# Mutating a nanobody against a Bacteroidota protein

The target is a *Fibrobacter succinogenes* major paralogous domain-containing protein from Bacteroidota, or possibly one domain of it.

Target sequence: MKNKSNLLISALFIVTSVYSFTFGQEAGSLTDPRDGRVYKTVKIDDQVWMAENLAFKTESGCSVYEDVKDYQKTHGYLYTWEAATKACPDGWRLPSMQDWWYLSNFLGGDEQSGGKLKQTGTTSWESPNTGATNSSGFTALASGRGGDKALEHLGKTAFFWTNVDDDDATSWCGALYHDRADLALYPVQKLNGFSVRCIKNSAGNEKVFDFW

Starting nanobody, numbered sequentially along the chain: QVQLVESGGGLVQTGGSLRLSCAASGRISRSFLMGWFRQAPGKEREFVSSIFLVDGATFYANSVKGRFTISRDNAKNTVYLQMNSLKAEDTAVYYCAAKGIYSSPNQPPSSEIYWGQGTQVTVSS

Folding the sequences together gives this model.
């Protein structure tokens, strides 16, 4: 009877190895020493991004929406811009405009890169989830945004802070939509609650910026 | 619609310097990426340098790093290329370019690149 279990174990390992090899991108993890939480990460070209939304509780400026079951476990926190600028753990940072723009162009430009960033299917995203392939492994969720006391656009939109200060009241975000395949970049009110995806600090290897 | 006008090209000897200017007009804003490309005779147009108008972040082709500096004056909607330590291989027509990075739910992204007319830079030995 012991020989049958060994054969099944061997066949299962072969299948999982093949699927893991064909996934394509370097998967990794980040342990936040401040709260012990572990996040999936993904290497996309020369960039290492969080593949989950940040869920570090700041002293102020982050929101939890308890009337949505398990929201925080799935979607992390939504941060005001000021909170977002302080939220990433050491060795990581809030993405710049250039980080988002480089990512978009590496994935084929802003008209189609959004689809390559979104989780597939309609578990998180409302139909049609246009162009969604998640071929990057970024795995963006339709986490919505935090208003005054309400979660808005859940299932329809993902909003991510950039580090770019625009003026006294506004800063720049990246946004993804359930019904479009683009990545949008535009200024928004700093008091919005948005998701944070940290990017790993670079070791000084700069690429020529020739995507136009 | 964005219009770009380059100036500052000319003839210079190797080791010399030139400063190119690109004045933008029309529907230009801080939500644009601006930059410089060049095309030598018989060659394809190649990237030289770019700058994000919103925050001033800059990028350079490896062939010009340390010699060329891109800068902006947002009040004048003008971008500059300071070219130092010029070499014969820098001889080309230099083109200013602009591309919008803004999009929103009601304004889908555009892949359009606006080009200037070009300005000749000639580096003689």
């Amino acid at each position: 009877m012991k020989n049958k279990s060994n054969l099944l174990i061997s066949a299962l390992f072969i299948v999982t190895s093949v699927y893991s090899f064909t996934f394509g991108q370097e998967a990794g993890s980040l342990t936040d020493p401040r709260d012990g939480r572990v996040y999936k990460t993904v290497k996309i070209d020369d960039q290492v991004w969080m593949a989950e939304n940040l869920a570090f509780k700041t002293e102020s400026g982050c929101s939890v929406y308890e009337d949505v079951k398990d929201y925080q476990k799935t979607h992390g926190y939504l941060y005001t811009w000021e909170a977002a600028t302080k939220a990433c753990p050491d060795g990581w940072r809030l993405p710049s405009m250039q980080d988002w723009w480089y990512l978009s162009n590496f994935l084929g430009g802003d008209e189609q890169s959004g689809g390559k960033l979104k989780q597939t299917g309609t578990t998180s995203w409302e139909s049609p989830n246009t162009g969604a392939t998640n071929s990057s492994g970024f795995t963006a969720l339709a986490s919505g945004r935090g208003g005054d006391k309400a979660l808005e656009h859940l299932g329809k939109t993902a909003f991510f802070w950039t580090n770019v200060d625009d003026d006294d009241a506004t800063s720049w975000c990246g946004a993804l939509y359930h019904d479009r395949a683009d990545l949008a970049l535009y200024p928004v009110q700093k008091l919005n609650g948005f998701s944070v995806r940290c990017i790993k600090n670079s070791a000084g290897n700069e690429k020529v910026f020739d995507f136009w | 619609q964005v219009q770009l006008v380059e100036s500052g090209g000319g003839l210079v000897q190797t080791g010399g310097s030139l400063r190119l200017s690109c004045a933008a007009s029309g529907r230009i804003s801080r939500s644009f990426l601006m930059g410089w490309f060049r095309q030598a005779p018989g060659k394809e147009r190649e990237f030289v340098s770019s700058i994000f108008l919103v925050d001033g972040a800059t990028f350079y082709a490896n062939s010009v790093k340390g010699r060329f500096t891109i800068s902006r004056d947002n009040a004048k909607n003008t971008v500059y290329l300071q070219m130092n330590s010029l070499k014969a291989e820098d001889t080309a027509v230099y083109y200013c370019a602009a591309k919008g990075i803004y999009s929103s739910p009601n304004q889908p992204p555009s892949s359009e690149i606006y080009w200037g007319q070009g300005t000749q830079v000639t580096v003689s030995s």

Every structure and binding effect described here is predicted by computation rather than measured.

## 1. S111N

S111, in the nanobody's CDR3, only grazes target E111. Changing it to asparagine is predicted to make no real difference, so the starting design remains the parent sequence, the best so far and the basis for the next mutant. N111 meets E111 just as lightly, which suggests a peripheral position.

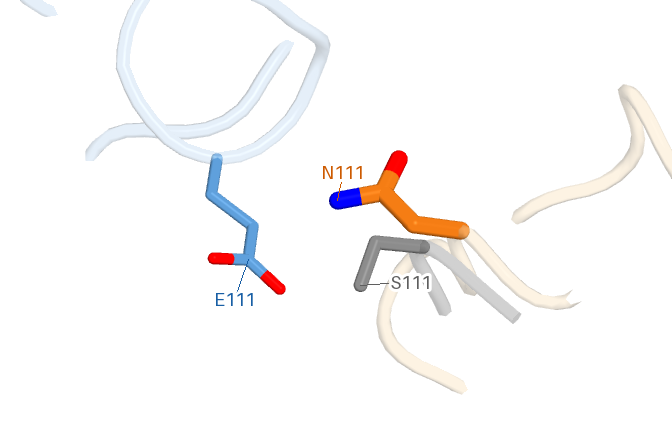
S111N beside target E111, with the old side chain in gray, the new one in orange and the target in blue. Throughout, dashed lines are the polar contacts of just the one model drawn; the text counts only contacts that most of the models share.

## 2. I101L

I101 in CDR3 rests against a hydrophobic patch formed by target M97, W101 and W172. Leucine is expected to neither help nor hurt, and is not kept. L101 retains only W101, but binder V54 and Y102 pick up target M97, so other residues may compensate for the altered branching.

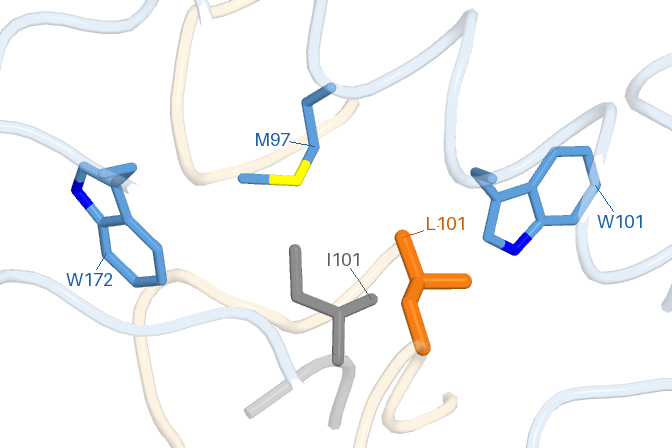
I101L with target M97, W101 and W172.

## 3. M34I, F59W and P105L

M34 in CDR1 brushes target W212, and F59 in CDR2 lies against target Q98 and F209. P105 in CDR3 contacts target Y177 and Y186, while its backbone hydrogen-bonds to R180.

Together the mutations are predicted to destabilize the complex greatly, and they are dropped. The mutant cannot be placed reliably on the target, so its contacts are unknown. Losing proline could loosen the loop, tryptophan could crowd the interface, or isoleucine could disturb the nanobody's own packing.

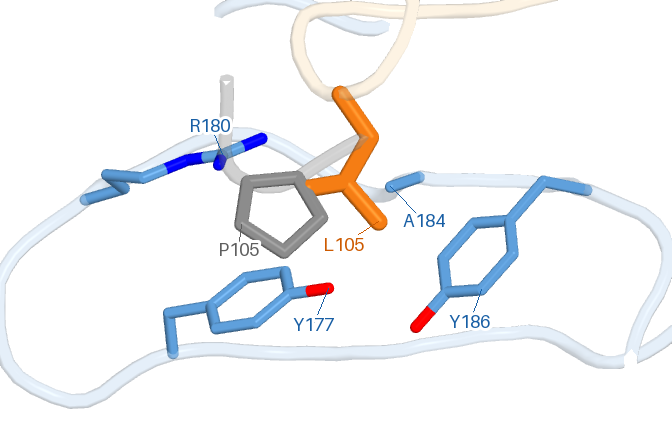
P105L with target Y177, R180, A184 and Y186.

## 4. F52V, I101L and P108N

F52 in CDR2 spans target M97, Q98, W101 and F209. In CDR3, I101 meets target M97, W101 and W172, and P108 skims target R180. This combination is expected to hurt, and the parent sequence stays.

V52 scarcely reaches Q98, L101 keeps only W101, and N108 has no lasting partner. Since I101L alone is neutral, suspicion falls on losing the broad aromatic ring, although removing the proline may also matter.

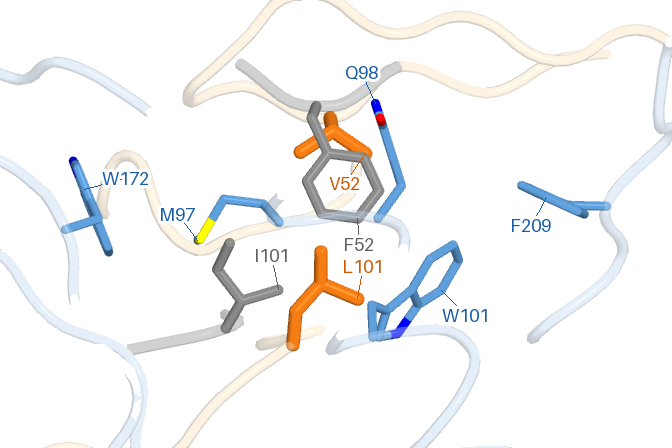
I101L and F52V with target M97, Q98, W101, W172 and F209.

## 5. Y102F, S104T and P109A

All three positions lie in CDR3. Y102 leans on target Y186 and P187, the S104 backbone hydrogen-bonds to target R180, and P109 contacts target D110, E111 and D182. The mutant is predicted to stabilize the complex and becomes the parent sequence.

F102 relocates to target M97, W100, W101 and L185. T104 keeps the backbone bond, A109 keeps D110, and binder S103 gains a hydrogen bond to target D182. Without a hydroxyl to satisfy, the ring at 102 plausibly settles more easily among nonpolar side chains, though its contribution is not isolated.

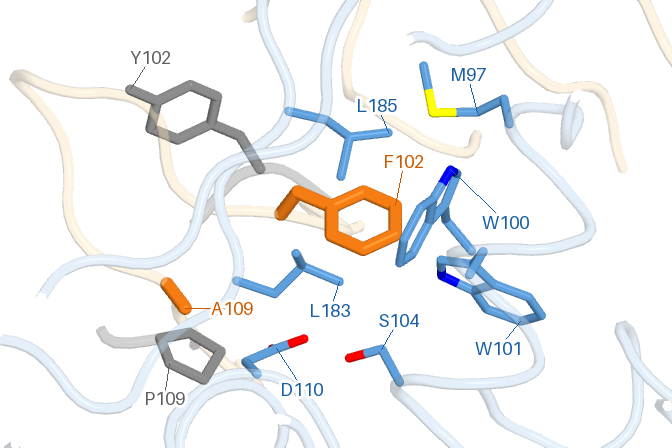
Y102F and P109A, with the old binder laid onto the new pose, near target M97, W100, W101, D110 and L185.

## 6. I101V

Binder I101 now contacts target M97 and W101. Shortening it to valine is expected to hurt, so isoleucine stays. V101 makes only glancing contact with target W101 and D110, and binder F52 and F59 both lose target Q98. Valine is probably too short to reach the tryptophan as isoleucine and leucine do.

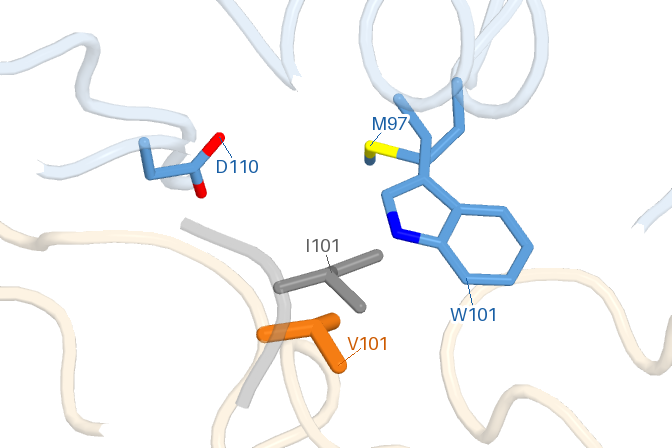
I101V with target M97, W101 and D110.

## 7. L33M

L33 in CDR1 touches two target tryptophans, W101 and W212. Methionine leaves the predicted stability essentially unchanged and is not adopted. M33 meets the same pair of rings, so a flexible nonpolar chain of similar size seems able to do the same job.

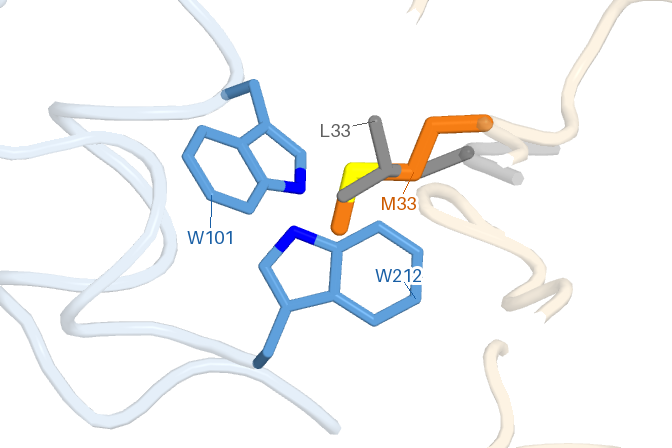
L33M with target W101 and W212.

## 8. F52Y, A98I and S110D

Binder F52 sits against target M97, Q98, W101 and V208. In CDR3, A98 grazes target W212 and S110 has no consistent contact. These mutations are predicted to destabilize the complex severely and are discarded.

Y52 retains only target W101, while binder I98 and D110 gain nothing. The added hydroxyl may fit poorly in a largely nonpolar site. Extra bulk at 98, or a negative charge in a loop near the target's acidic residues, could add to the cost.

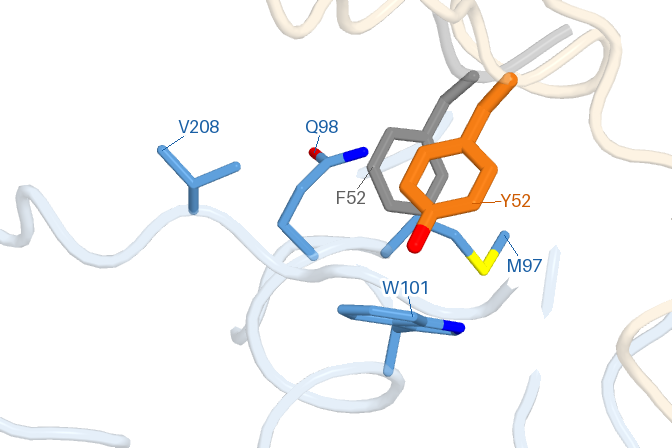
F52Y with target M97, Q98, W101 and V208.

## 9. V54Y, F102W and S111K

V54 in CDR2 contacts target M97, V164 and W172. Binder F102 nestles among target M97, W100, W101 and L185, and binder S111 has no regular partner. The expected net effect is negligible, so the parent sequence is unchanged.

The pose shifts, but Y54 keeps valine's partners. W102 meets target M97, W172 and L185 and hydrogen-bonds to the L185 backbone, while K111 stays free. Binder F52 trades target M97 and Q98 for F211. The larger rings appear to be accommodated, with gains and losses perhaps cancelling.

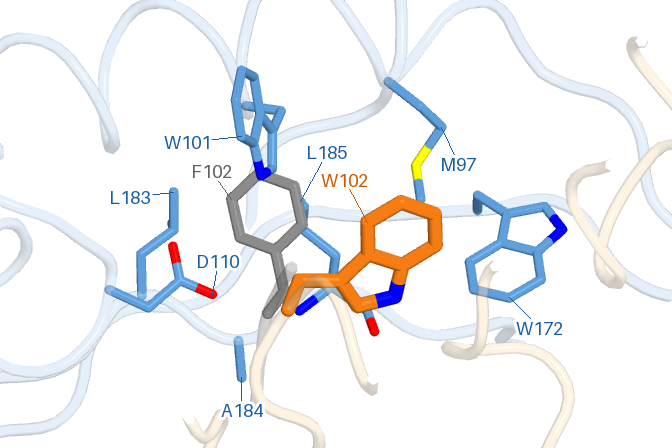
F102W with target M97, W101, W172, L185 and nearby residues.

## 10. L33Y, A109G and S110N

Binder L33 contacts target W101 and W212, binder A109 rests on target D110, and binder S110 is unengaged. The mutant is expected to hurt badly and is set aside.

Y33 meets target F211 and W212 but loses W101. G109 forms a backbone hydrogen bond to target D182, and N110 brushes target D110 and E111. Tyrosine may be too bulky where leucine and methionine fit, and glycine may make CDR3 more costly to order on binding.

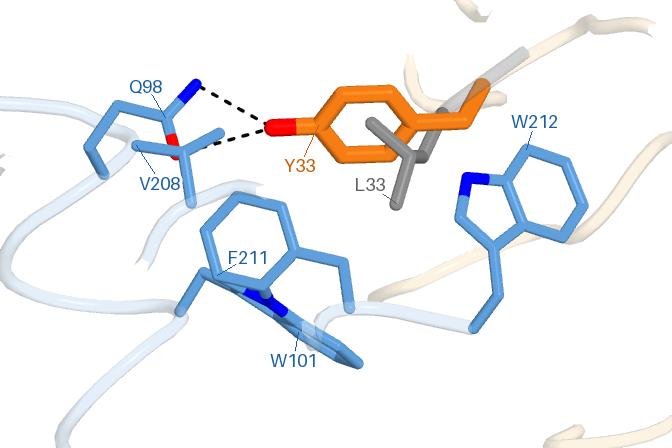
L33Y with target Q98, W101, V208, F211 and W212.

## 11. F52Y, K99R and S111G

Binder F52 touches target M97, Q98, W101 and V208. K99 in CDR3 lies along target W212 and hydrogen-bonds to the F211 backbone, while binder S111 lacks a steady partner. The set is predicted to destabilize the complex and is not carried forward.

Y52 keeps only Q98 and W101. R99 preserves the hydrogen bond but leaves W212, and the G111 backbone bonds to target E111. Tyrosine again covers less of the site than phenylalanine, a plausible cost that cannot be separated from the other changes.

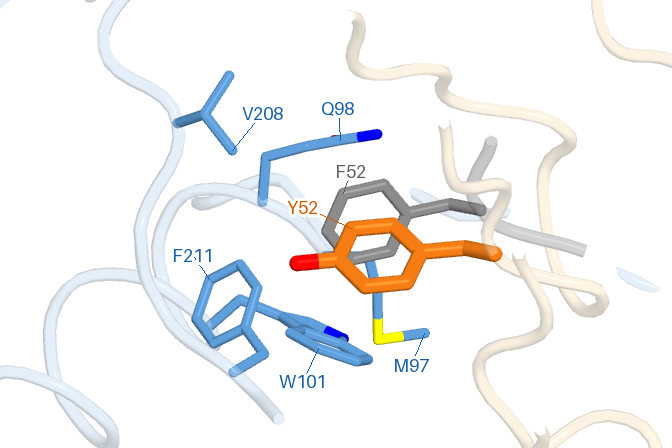
F52Y with target M97, Q98, W101, V208 and F211.

## 12. G35L and A98D

G35 in CDR1 and A98 in CDR3 are small residues at the fringe of target W212. Replacing both is expected to hurt severely, and neither mutation is kept. No dependable binding pose emerges, so contacts offer no explanation. Leucine may find no room where glycine sat, and aspartate may bury an unpaired charge.

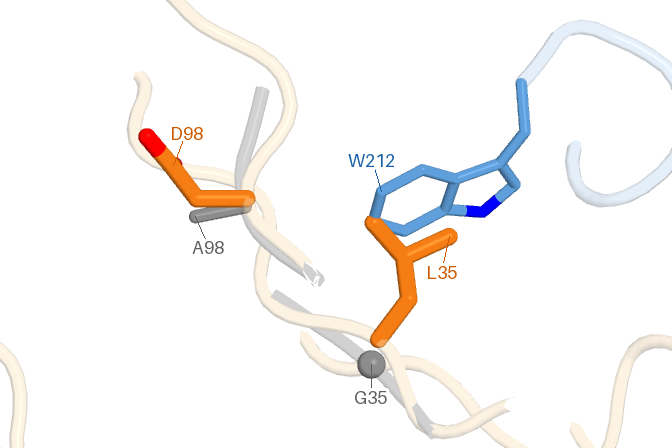
G35L and A98D near target W212, with the mutant laid onto the earlier design's pose.

## 13. R30K

R30 in CDR1 forms a salt bridge with target D166. Lysine is predicted to stabilize the complex, and this mutant becomes the parent sequence. K30 makes the same salt bridge, so the contacts do not explain the gain, although it belongs to this mutation alone. The shorter side chain may simply suit the spacing better.

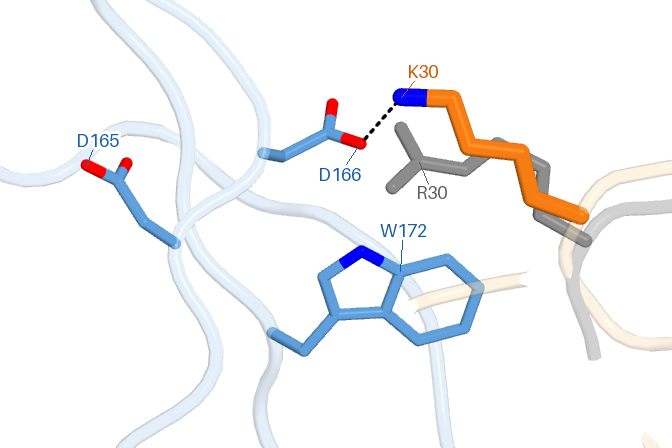
R30K with target D165, D166 and W172.

## 14. M34N, F52L and T104K

Binder M34 skims target W212, binder F52 contacts target M97, Q98, W101 and V208, and the backbone of binder T104 bonds to target R180. The mutations are predicted to destabilize the complex strongly and are dropped.

N34 and K104 keep their predecessors' contacts, whereas L52 holds only M97 and W101. Leucine may be an incomplete substitute for the ring. Position 34 usually faces a nanobody's core, so a polar asparagine there could also unsettle CDR1.

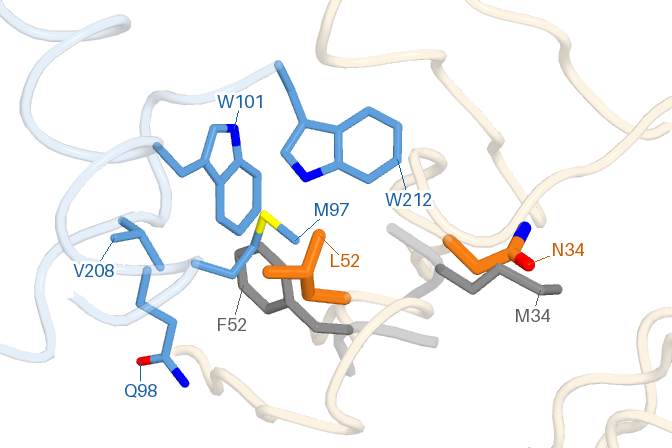
F52L and M34N with target M97, Q98, W101, V208 and W212.

## 15. I101V, Q107N and S110T

Within CDR3, I101 contacts target M97 and W101, Q107 just reaches target R180, and S110 has no persistent contact. This mutant is expected to hurt a great deal, and the parent sequence stands.

V101 keeps only W101, and neither N107 nor T110 engages the target. Binder F52 also loses target M97. Valine is unfavorable by itself in mutant 6, so it probably accounts for part of this larger loss.

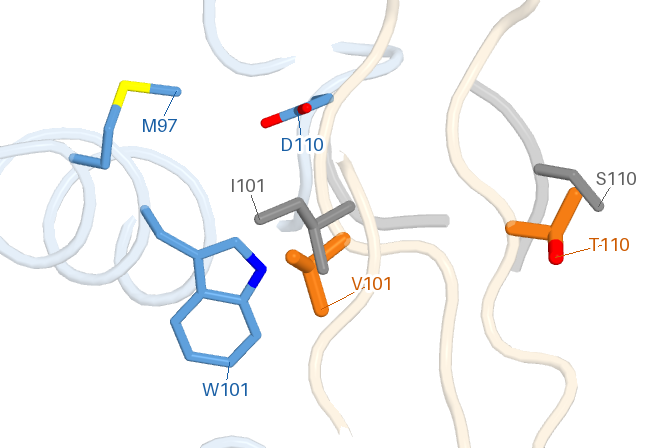
I101V and S110T with target M97, W101 and D110.

## 16. G100K and T104S

G100 in CDR3 has no steady target partner, while the backbone of binder T104 hydrogen-bonds to target R180. The pair is expected to help, and both mutations enter the parent sequence.

K100 makes no lasting contact either, and S104 only brushes target A184 and L185. Elsewhere, binder K30 gains a hydrogen bond to the target D166 backbone, and binder L33 and F52 reach target F211, though F52 gives up M97 and W101. The benefit may be indirect, perhaps because replacing glycine restricts the loop's shape, but neither mutation is tested alone.

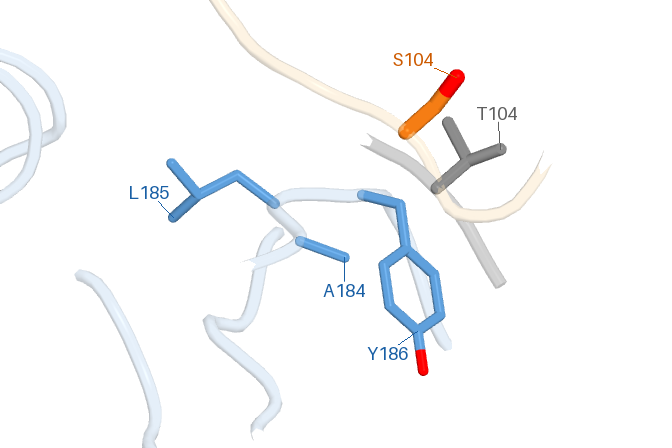
T104S with target A184, L185 and Y186.

## 17. K30R, K100S and F102Y

Binder K30 holds target D166 through a salt bridge and a hydrogen bond to its backbone, and also lies against W172. Binder K100 is unengaged, and F102 contacts target M97, W101 and L185. The mutant is predicted to destabilize the complex sharply and is rejected.

The pose shifts, and binder F47 loses target W212. R30 keeps both bonds but not W172, S100 stays free, and Y102 returns to target Y186 and P187. This mirrors mutant 5 and suggests that the hydroxyl steers the ring out of the hydrophobic patch. Undoing R30K probably contributes, and K100S may too.

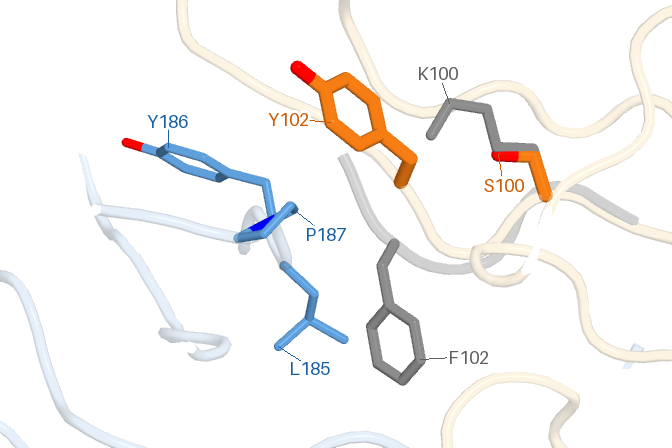
F102Y and K100S, with the old binder laid onto the new pose, near target L185, Y186 and P187.

## 18. D55T

D55 in CDR2 hydrogen-bonds to target Q98 and touches V164. Threonine is expected to hurt greatly, so aspartate stays. T55 keeps V164 but loses the hydrogen bond. Binder F59 also leaves Q98, and binder K30 loses its bond to the target D166 backbone. The carboxylate likely anchors CDR2 to the glutamine's amide in a way that threonine's shorter reach cannot.

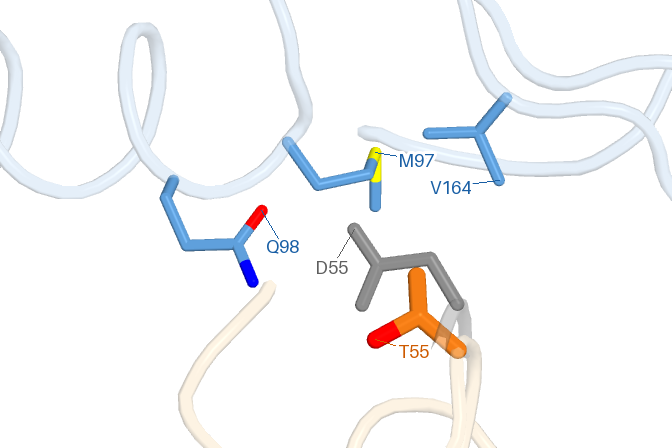
D55T with target M97, Q98 and V164.

## What the predictions favor

The best design is mutant 16, which is predicted to form a far more stable complex than the starting nanobody, with a confidently modelled interface. It carries R30K, G100K, Y102F and P109A, and position 104 is back to serine.

Final sequence: QVQLVESGGGLVQTGGSLRLSCAASGRISKSFLMGWFRQAPGKEREFVSSIFLVDGATFYANSVKGRFTISRDNAKNTVYLQMNSLKAEDTAVYYCAAKKIFSSPNQPASSEIYWGQGTQVTVSS

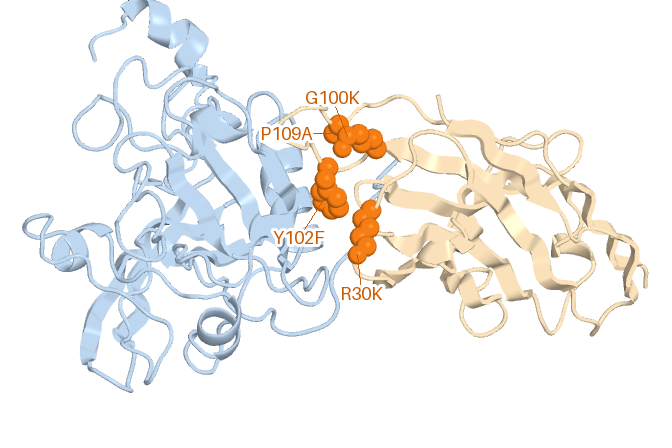
The whole final complex, with the target in pale blue, the binder in pale orange and side chains that differ from the start as orange spheres.

The predictions favor a binder that covers two hydrophobic areas. At target M97, W101 and L185, they prefer an aliphatic side chain longer than valine at binder position 101 and, judging from combined mutations, an aromatic ring without a hydroxyl at 102. Binder V54 extends this cover to target W172. Target F211 and W212 are surrounded by binder L33, F37, F47, F52, F59, A97, K99 and I113. Leucine or methionine suits position 33, and every mutant that replaces F52 is expected to hurt, though each carries other changes.

Polar anchors complete the modelled interface. Lysine is favored at binder position 30, opposite target D166, and aspartate at 55, opposite target Q98. The backbones of binder S103 and P105 bond to target L185 and R180, respectively.

The clearest things to avoid in the binder are shortening I101 and removing the D55 carboxylate. With less certainty, the predictions also disfavor tyrosine at 33, 52 or 102, and bulky or charged replacements for the small G35 and A98 beside target W212.